Student: The target is a DUF4252 domain-containing protein from Bacteroidota: MSLLNLFKKEKKKFPKMVVLYLSSELNKILIAPQYVDESWIRFEQEEIEILEFKCTDEFLGESIKRNFDKFAEKNMENKKRTSKDWPAYQASKLRSMKDFKRKYTIITIKGANEANIIMVFEADMKSKHEINLTSFISTHTQNQKLGFLTKKLHEIQLNRTIE

The starting design is a 92-residue minibinder: SGLFIFEFEDEDEDEDEEEIEEFLEEFLEILALVVDLVRNNNGFIFLSSKKGGKLKALAVVDPEALKNFDVEEFIKEVRKSKGKKIKFYKSN

Modelled complex:
């Protein structure tokens, strides 16, 4: 038994999470704040923020921080999951999940641990070779740097430069 | 300050040379983009590849390591070895 456990009250802290869906083609960024349930399962909140992809890096960075901080505990409702229960997909207003997955890239941002002072960006390449990018940045970094990193990771995900 | 690791697993003996070269070209192309981003942004990025849940390749790119990093020489070395174990370790 560790004495350190006596100083940790029962108030839980979780690594926070937010998911970004980016489409330069459609000029859209969808920002999905997350919930975590008792089983440590994360799922999207109902209200998805929609931005223009051409927004400033500063605006994007501020929005990311705000939605990262919306992370909260919530128990999932007891009902069957369908594509209609995917808030980001619904916010995209695309007619098929296949089209949504094709036109958007995904960046997941998590706290490195329960302190949430470092964000871990994870960006999967759309590649048959399962290539992944992981980047670390301070949660307190400048908004412009956060937005810049996000857009550059998206450019790499497309294996091209965005004008 | 930076660790650059590039490791290629040998268990996939059934892959032909063309598939290996295709993977290497894509991975190295992406690596070049990552290097450019890290140089201009003072961050660092882990570039990894997996096959069937197993790590196939890993590169750690940070700005300190890049001061003396010759990307073209690295690409040449990887091609000669066909992706077999290439590692950079922290110099600081």
């Amino acid at each position: 038994m560790s004495l350190l456990n006596l100083f940790k009250k029962e108030k839980k802290k979780f690594p926070k999470m937010v998911v970004l869906y980016l489409s330069s083609e459609l000029n859209k960024i969808l920002i999905a704040p997350q919930y975590v349930d008792e089983s440590w399962i994360r799922f999207e909140q109902e209200e998805i923020e929609i931005l223009e992809f051409k927004c400033t890096d500063e605006f994007l960075g501020e929005s990311i921080k705000r939605n990262f901080d919306k992370f909260a505990e919530k128990n999932m409702e007891n009902k069957k999951r369908t594509s209609k229960d995917w808030p980001a997909y619904q916010a995209s207003k695309l007619r098929s999940m296949k089209d949504f997955k094709r036109k958007y890239t995904i960046i997941t941002i998590k706290g490195a641990n329960e302190a949430n002072i470092i964000m871990v960006f994870e960006a999967d390449m759309k590649s048959k070779h399962e290539i992944n990018l992981t980047s670390f940045i301070s949660t307190h970094t400048q908004n412009q740097k956060l937005g810049f990193l996000t857009k550059k990771l998206h450019e790499i995900q497309l294996n091209r430069t965005i004008e | 300050s930076g660790l650059f690791i590039f490791e290629f697993e040998d268990e996939d003996e059934d892959e032909d040379e063309e598939e290996i070269e295709e993977f290497l070209e894509e991975f190295l192309e992406i690596l070049a983009l990552v290097v450019d981003l890290v140089r201009n942004n003072n961050g660092f990025i882990f570039l990894s590849s997996k096959k069937g849940g197993k790590l196939k390749a890993l590169a750690v790119v940070d700005p300190e390591a890049l001061k003396n990093f010759d990307v073209e020489e690295f690409i040449k070395e990887v091609r000669k070895s066909k992706g077999k174990k290439i590692k950079f370790y922290k110099s600081n």

Where do they meet?

Tutor: Binder strand 2 pairs with the target strand E130–I137, while binder helix 1 covers target M125, I131, L133 and the helix bearing K152 and I156. All structures and effects on binding here are computational calls, not measurements. Each round alters the template, the best binder so far.

Student: How does V34→A + S48→D rate?

Tutor: Highly beneficial, most likely, and it becomes the template. Strand residue D48 keeps its backbone pairing with target N132 and adds another hydrogen bond to it. A34 only grazes target L133, which valine rested against. Perhaps the smaller side chain lets the helix settle, as binder L37 gains target L149 and binder E26 forms a salt bridge with target R160. Neither replacement can take sole credit.

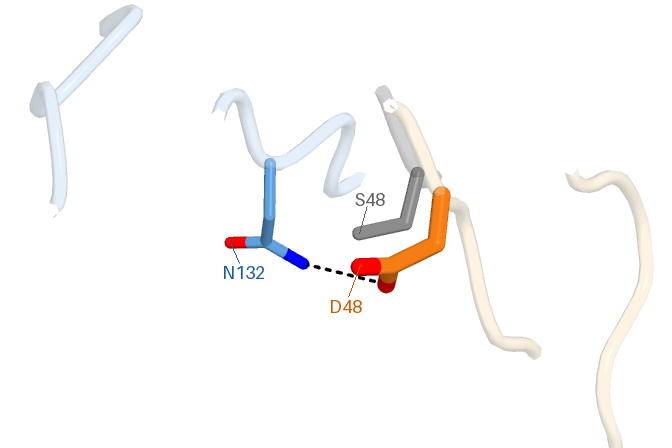
S48→D beside target N132, with the old side chain gray, the new one orange and target residues blue. In every panel, a dashed line is a polar contact in that particular model; the text follows the consensus of the predictions, so the two can differ.

Student: Which way does L33→D + D62→N shift affinity?

Tutor: Neither way; predicted affinity is about the same, so the template stays. Helix residue 33 still contacts target I156 as aspartate, suggesting it need not be hydrophobic. Residue 62 has no lasting target contact in either form.

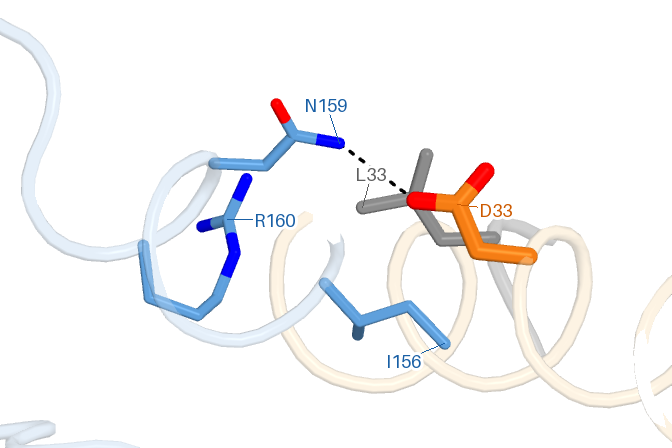
L33→D near target I156, N159 and R160.

Student: Would F23→A + F44→I + F46→M + K50→S beat the template?

Tutor: Probably not; it would fall far short. The strand stays paired and S50 gains hydrogen bonds to target E130, but binder A23 and L47 lose target I131, and D48 loses its extra bond to N132. Those losses and the removal of three aromatic rings may outweigh the gains.

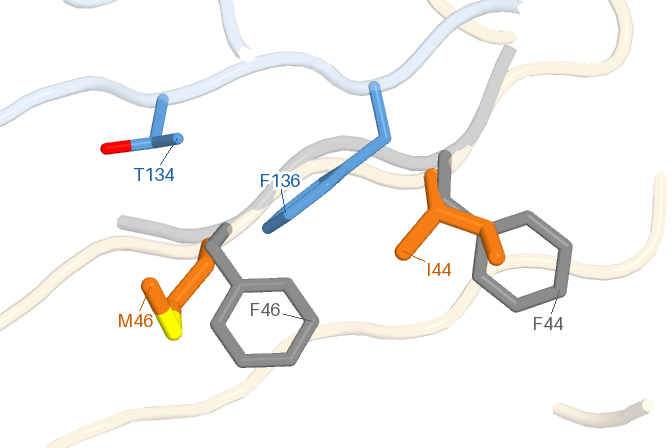
F46→M and F44→I beside target T134 and F136.

Student: Where would F23→S + E29→D + I30→E + L33→V move binding?

Tutor: Sharply downward, by prediction. The binder cannot be placed reliably, so its new contacts are unknown. In the template, F23 and I30 both cover target I131, and polar replacements plausibly suit that greasy patch poorly.

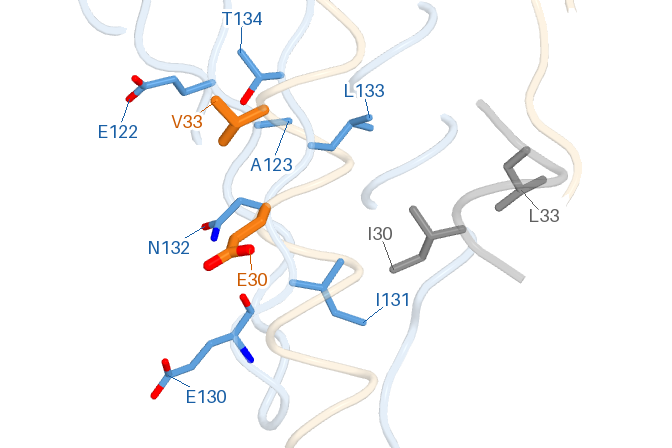
I30→E and L33→V laid onto the template's pose, near target residues including I131 and L133.

Student: Is F23→E + E26→R + I45→R + K50→R worth pursuing?

Tutor: No, it is predicted to bind far worse, with no dependable placement. R26 would put a positive charge where glutamate paired with target R160, and two hydrophobic contact residues become charged. Any of these could contribute.

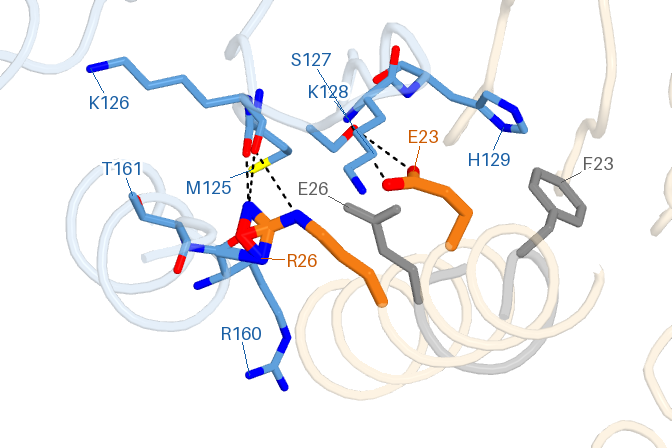
E26→R and F23→E near target S127, K128, H129 and R160.

Student: How would you rate E26→L + F44→Y + L47→F + D48→M?

Tutor: Very harmful, most likely, and the binding geometry is uncertain. Leucine cannot reproduce E26's polar bonds to target S127, H129 and R160, nor can methionine stand in for D48's carboxylate beside N132. The four effects can't be separated.

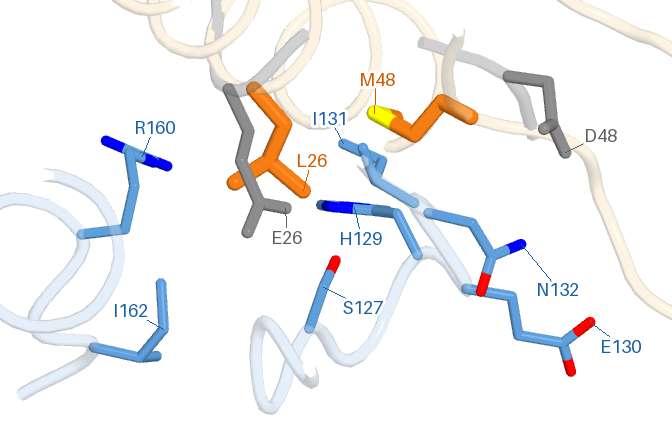
E26→L and D48→M laid onto the template's pose, near target S127, H129, N132 and R160.

Student: What does E22→T + L33→W + N40→K + L47→S do to affinity?

Tutor: It likely drops steeply, and no clear docking emerges. T22 cannot keep the salt bridge to target K128, and serine would offer target I131 and L133 much less hydrophobic surface than L47 does.

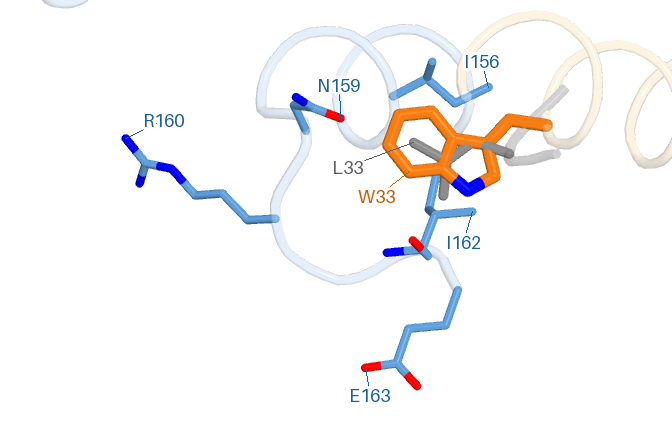
L33→W near target I156, N159 and R160.

Student: If built, would E22→M + A34→P + F44→L + K50→G outdo the template?

Tutor: Probably not, by a wide margin; its position on the target is unresolved. Proline may kink helix 1 near target L133, glycine may loosen the strand, and methionine cannot pair with K128's charge.

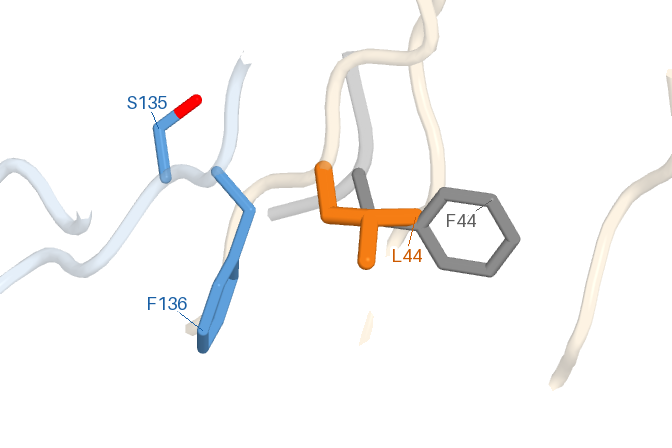
F44→L beside target S135 and F136.

Student: In what direction does F27→L + N42→S + F46→N + D48→A take binding?

Tutor: Downward, as modelled. The strand remains paired, but L27 no longer holds target I131, A48 lacks the extra bond to N132, and binder E26 loses R160. Backbone pairing alone seems insufficient to make up for these.

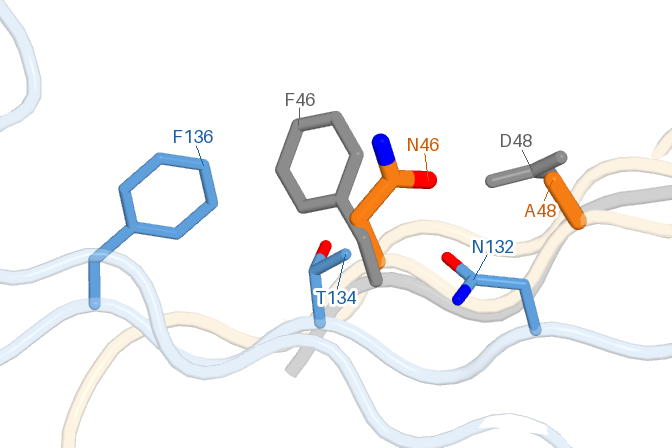
F46→N and D48→A near target N132, T134 and F136.

Student: Is F27→L + L37→W worth taking further?

Tutor: No, it is expected to bind far worse, with no trustworthy placement. L37 nestles among target L149, K152, L153 and I156, where tryptophan may be too bulky. The previous variant docked with L27, which points toward W37 without isolating it.

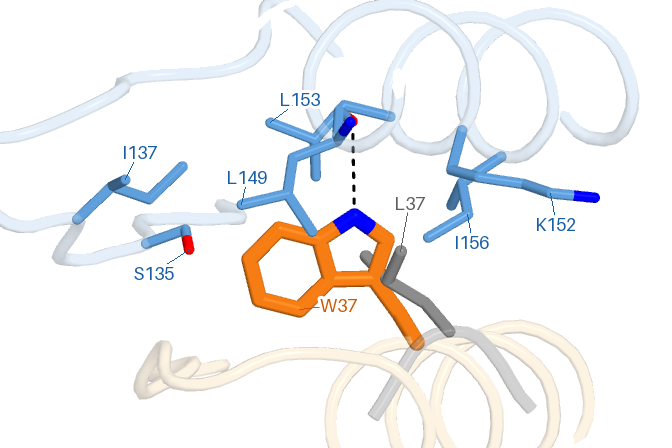
L37→W near target L149, K152, L153 and I156.

Student: What rating does F23→L + F27→M get?

Tutor: Harmful, most likely. L23 retains target H129 and I131, but M27 only brushes I131, and binder E26 and I30 lose contact with R160. These smaller, more flexible helix side chains may fill the space less well than rings.

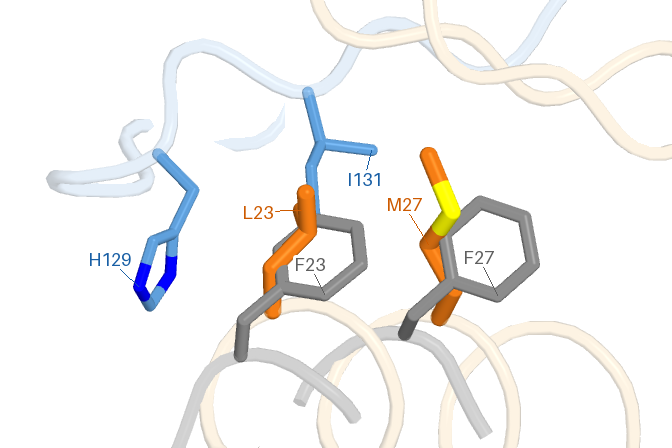
F23→L and F27→M beside target H129 and I131.

Student: Which way does affinity go with L47→F + D48→R?

Tutor: Likely far downward, with the binder's placement in doubt. Phenylalanine may crowd target I131 and L133, while arginine puts a long positive side chain where a short acid bonded to N132. Both variants with F47 fare badly, though both also replace D48.

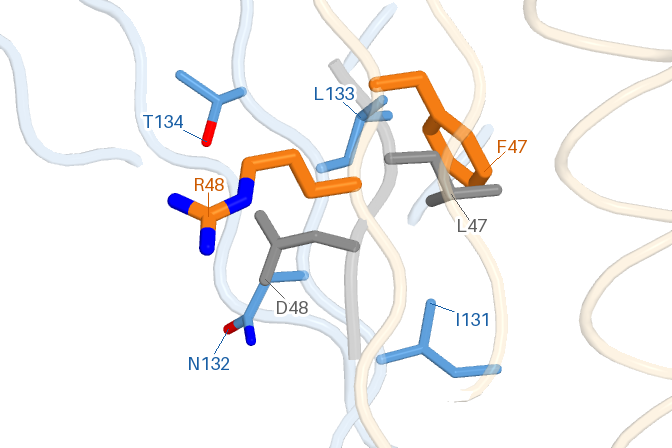
D48→R and L47→F along target I131–T134.

Student: Would D10→N + G43→V + F44→Y + S49→A surpass the template?

Tutor: Most likely, yes, and it is the new template. Loop residue V43 contacts target I137, where glycine merely skimmed F136. Y44 lies against F136 and keeps its backbone pairing. A49 stays against I131 but gives up serine's bond to H129, and N10 is away from the interface. Added hydrophobic contact may explain the gain, which comes despite binder E26 losing R160 and F23 losing I131. Y44 also appeared in a much poorer variant, so credit stays with the combination.

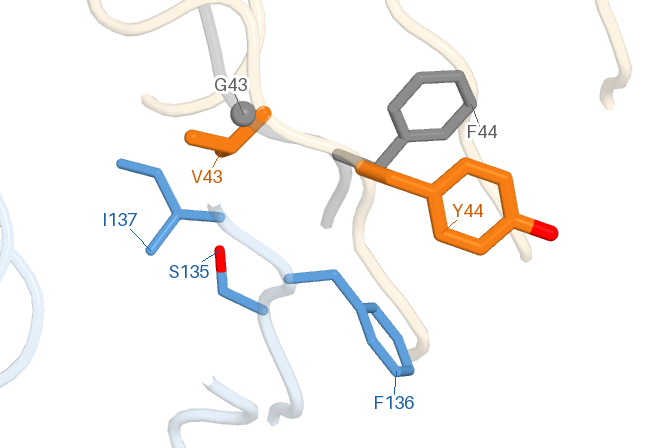
F44→Y and G43→V beside target S135, F136 and I137.

Student: How would E26→V + L33→K + I45→F + F46→L move binding?

Tutor: Downward, in the prediction. Residues 33, 45 and 46 keep their contacts, whereas V26 loses the hydrogen bonds to target S127 and H129 and scarcely reaches I131. That makes it the leading suspect.

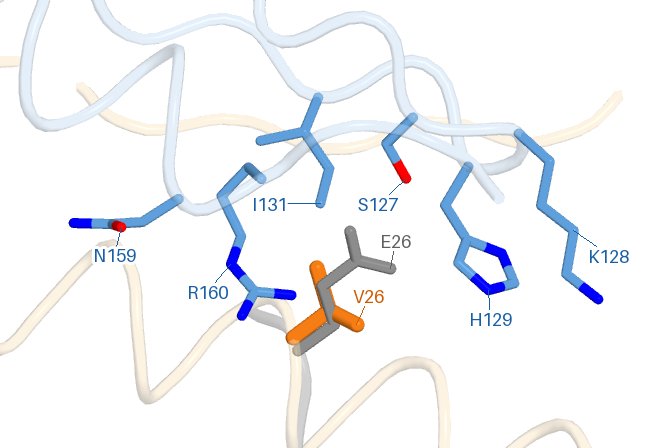
E26→V near target S127, H129 and I131.

Student: Does F23→W + N41→E + L47→M + G52→P merit pursuit?

Tutor: No, computed binding is far worse. W23 gains target I131, but M47 loses it, E41 drops a backbone hydrogen bond to K145, and binder L37 loses L149 and L153. The helix may be seated less snugly.

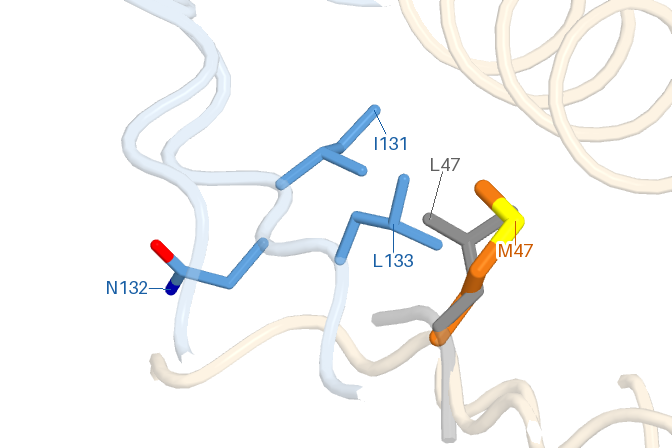
L47→M beside target I131, N132 and L133.

Student: How do you rate E7→F + Y44→E?

Tutor: Very harmful, most likely. E44 keeps the backbone pairing with target F136 but no longer lies against it, and binder A34 loses L133. Residue 7 makes no lasting target contact, so losing the ring at 44 is the likelier cause, though F7 could affect the fold.

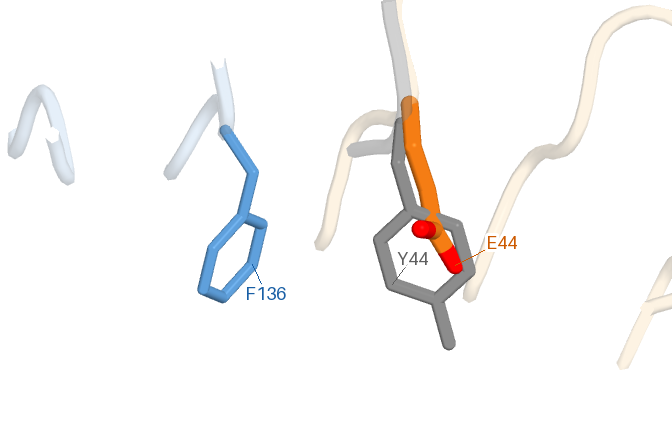
Y44→E beside target F136.

Student: Which way does I45→V + K50→L shift affinity?

Tutor: Downward; it likely drops. Both strand positions keep their partners, target L133 and E130, so their own contacts don't explain it. Elsewhere, binder E26 loses its bond to S127 and A34 loses L133, which may matter.

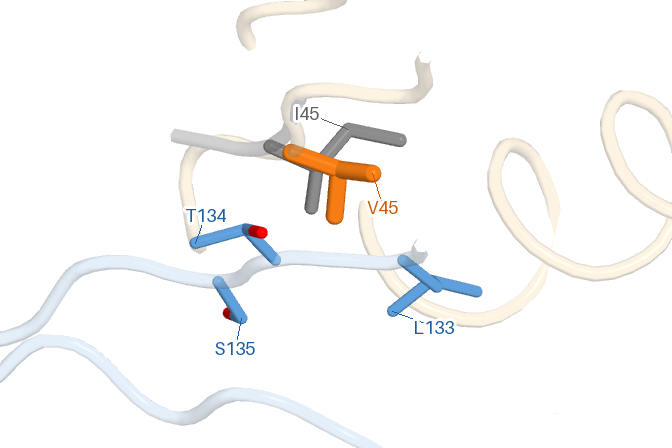
I45→V near target L133, T134 and S135.

Student: Which design comes out best?

Tutor: The one carrying V34→A + S48→D and D10→N + G43→V + F44→Y + S49→A. It has a confidently modelled interface and is predicted to bind far better than the start: SGLFIFEFENEDEDEDEEEIEEFLEEFLEILALAVDLVRNNNVYIFLDAKKGGKLKALAVVDPEALKNFDVEEFIKEVRKSKGKKIKFYKSN

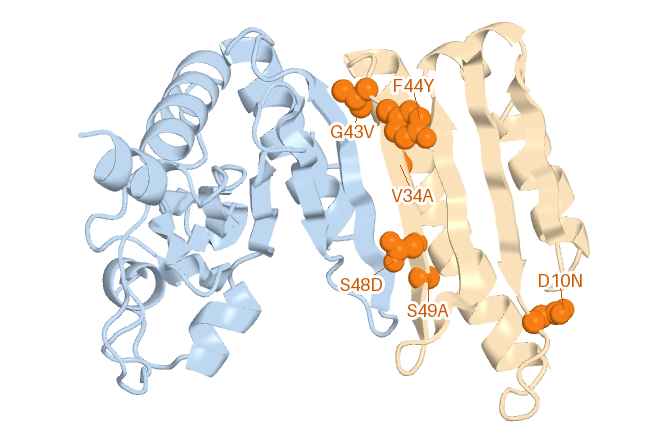
The final complex, with the target pale blue, the binder pale orange and side chains that differ from the start as orange spheres.

Student: What does this target want from a binder?

Tutor: The predictions favor a strand whose residues 44, 46, 48 and 50 pair with target F136, T134, N132 and E130. Along it, they favor an aromatic at 44, a short acid at 48, leucine at 47 over target I131 and L133, and valine at neighboring 43 against I137.

On the helix, they favor phenylalanines at 23 and 27, hydrophobic I30 over target M125 and I131, small A34, and L37 against the target helix. Binder E22 and E26 supply polar bonds to the target's S127–H129 loop, while position 33 tolerates aspartate.

They disfavor charge on the hydrophobic contacts at 23, 30, 44 and 45, extra bulk at 37 or 47, proline within the helix, and losing the acids at 26 or 48. Since replacements always come in groups, each single-position preference remains an inference.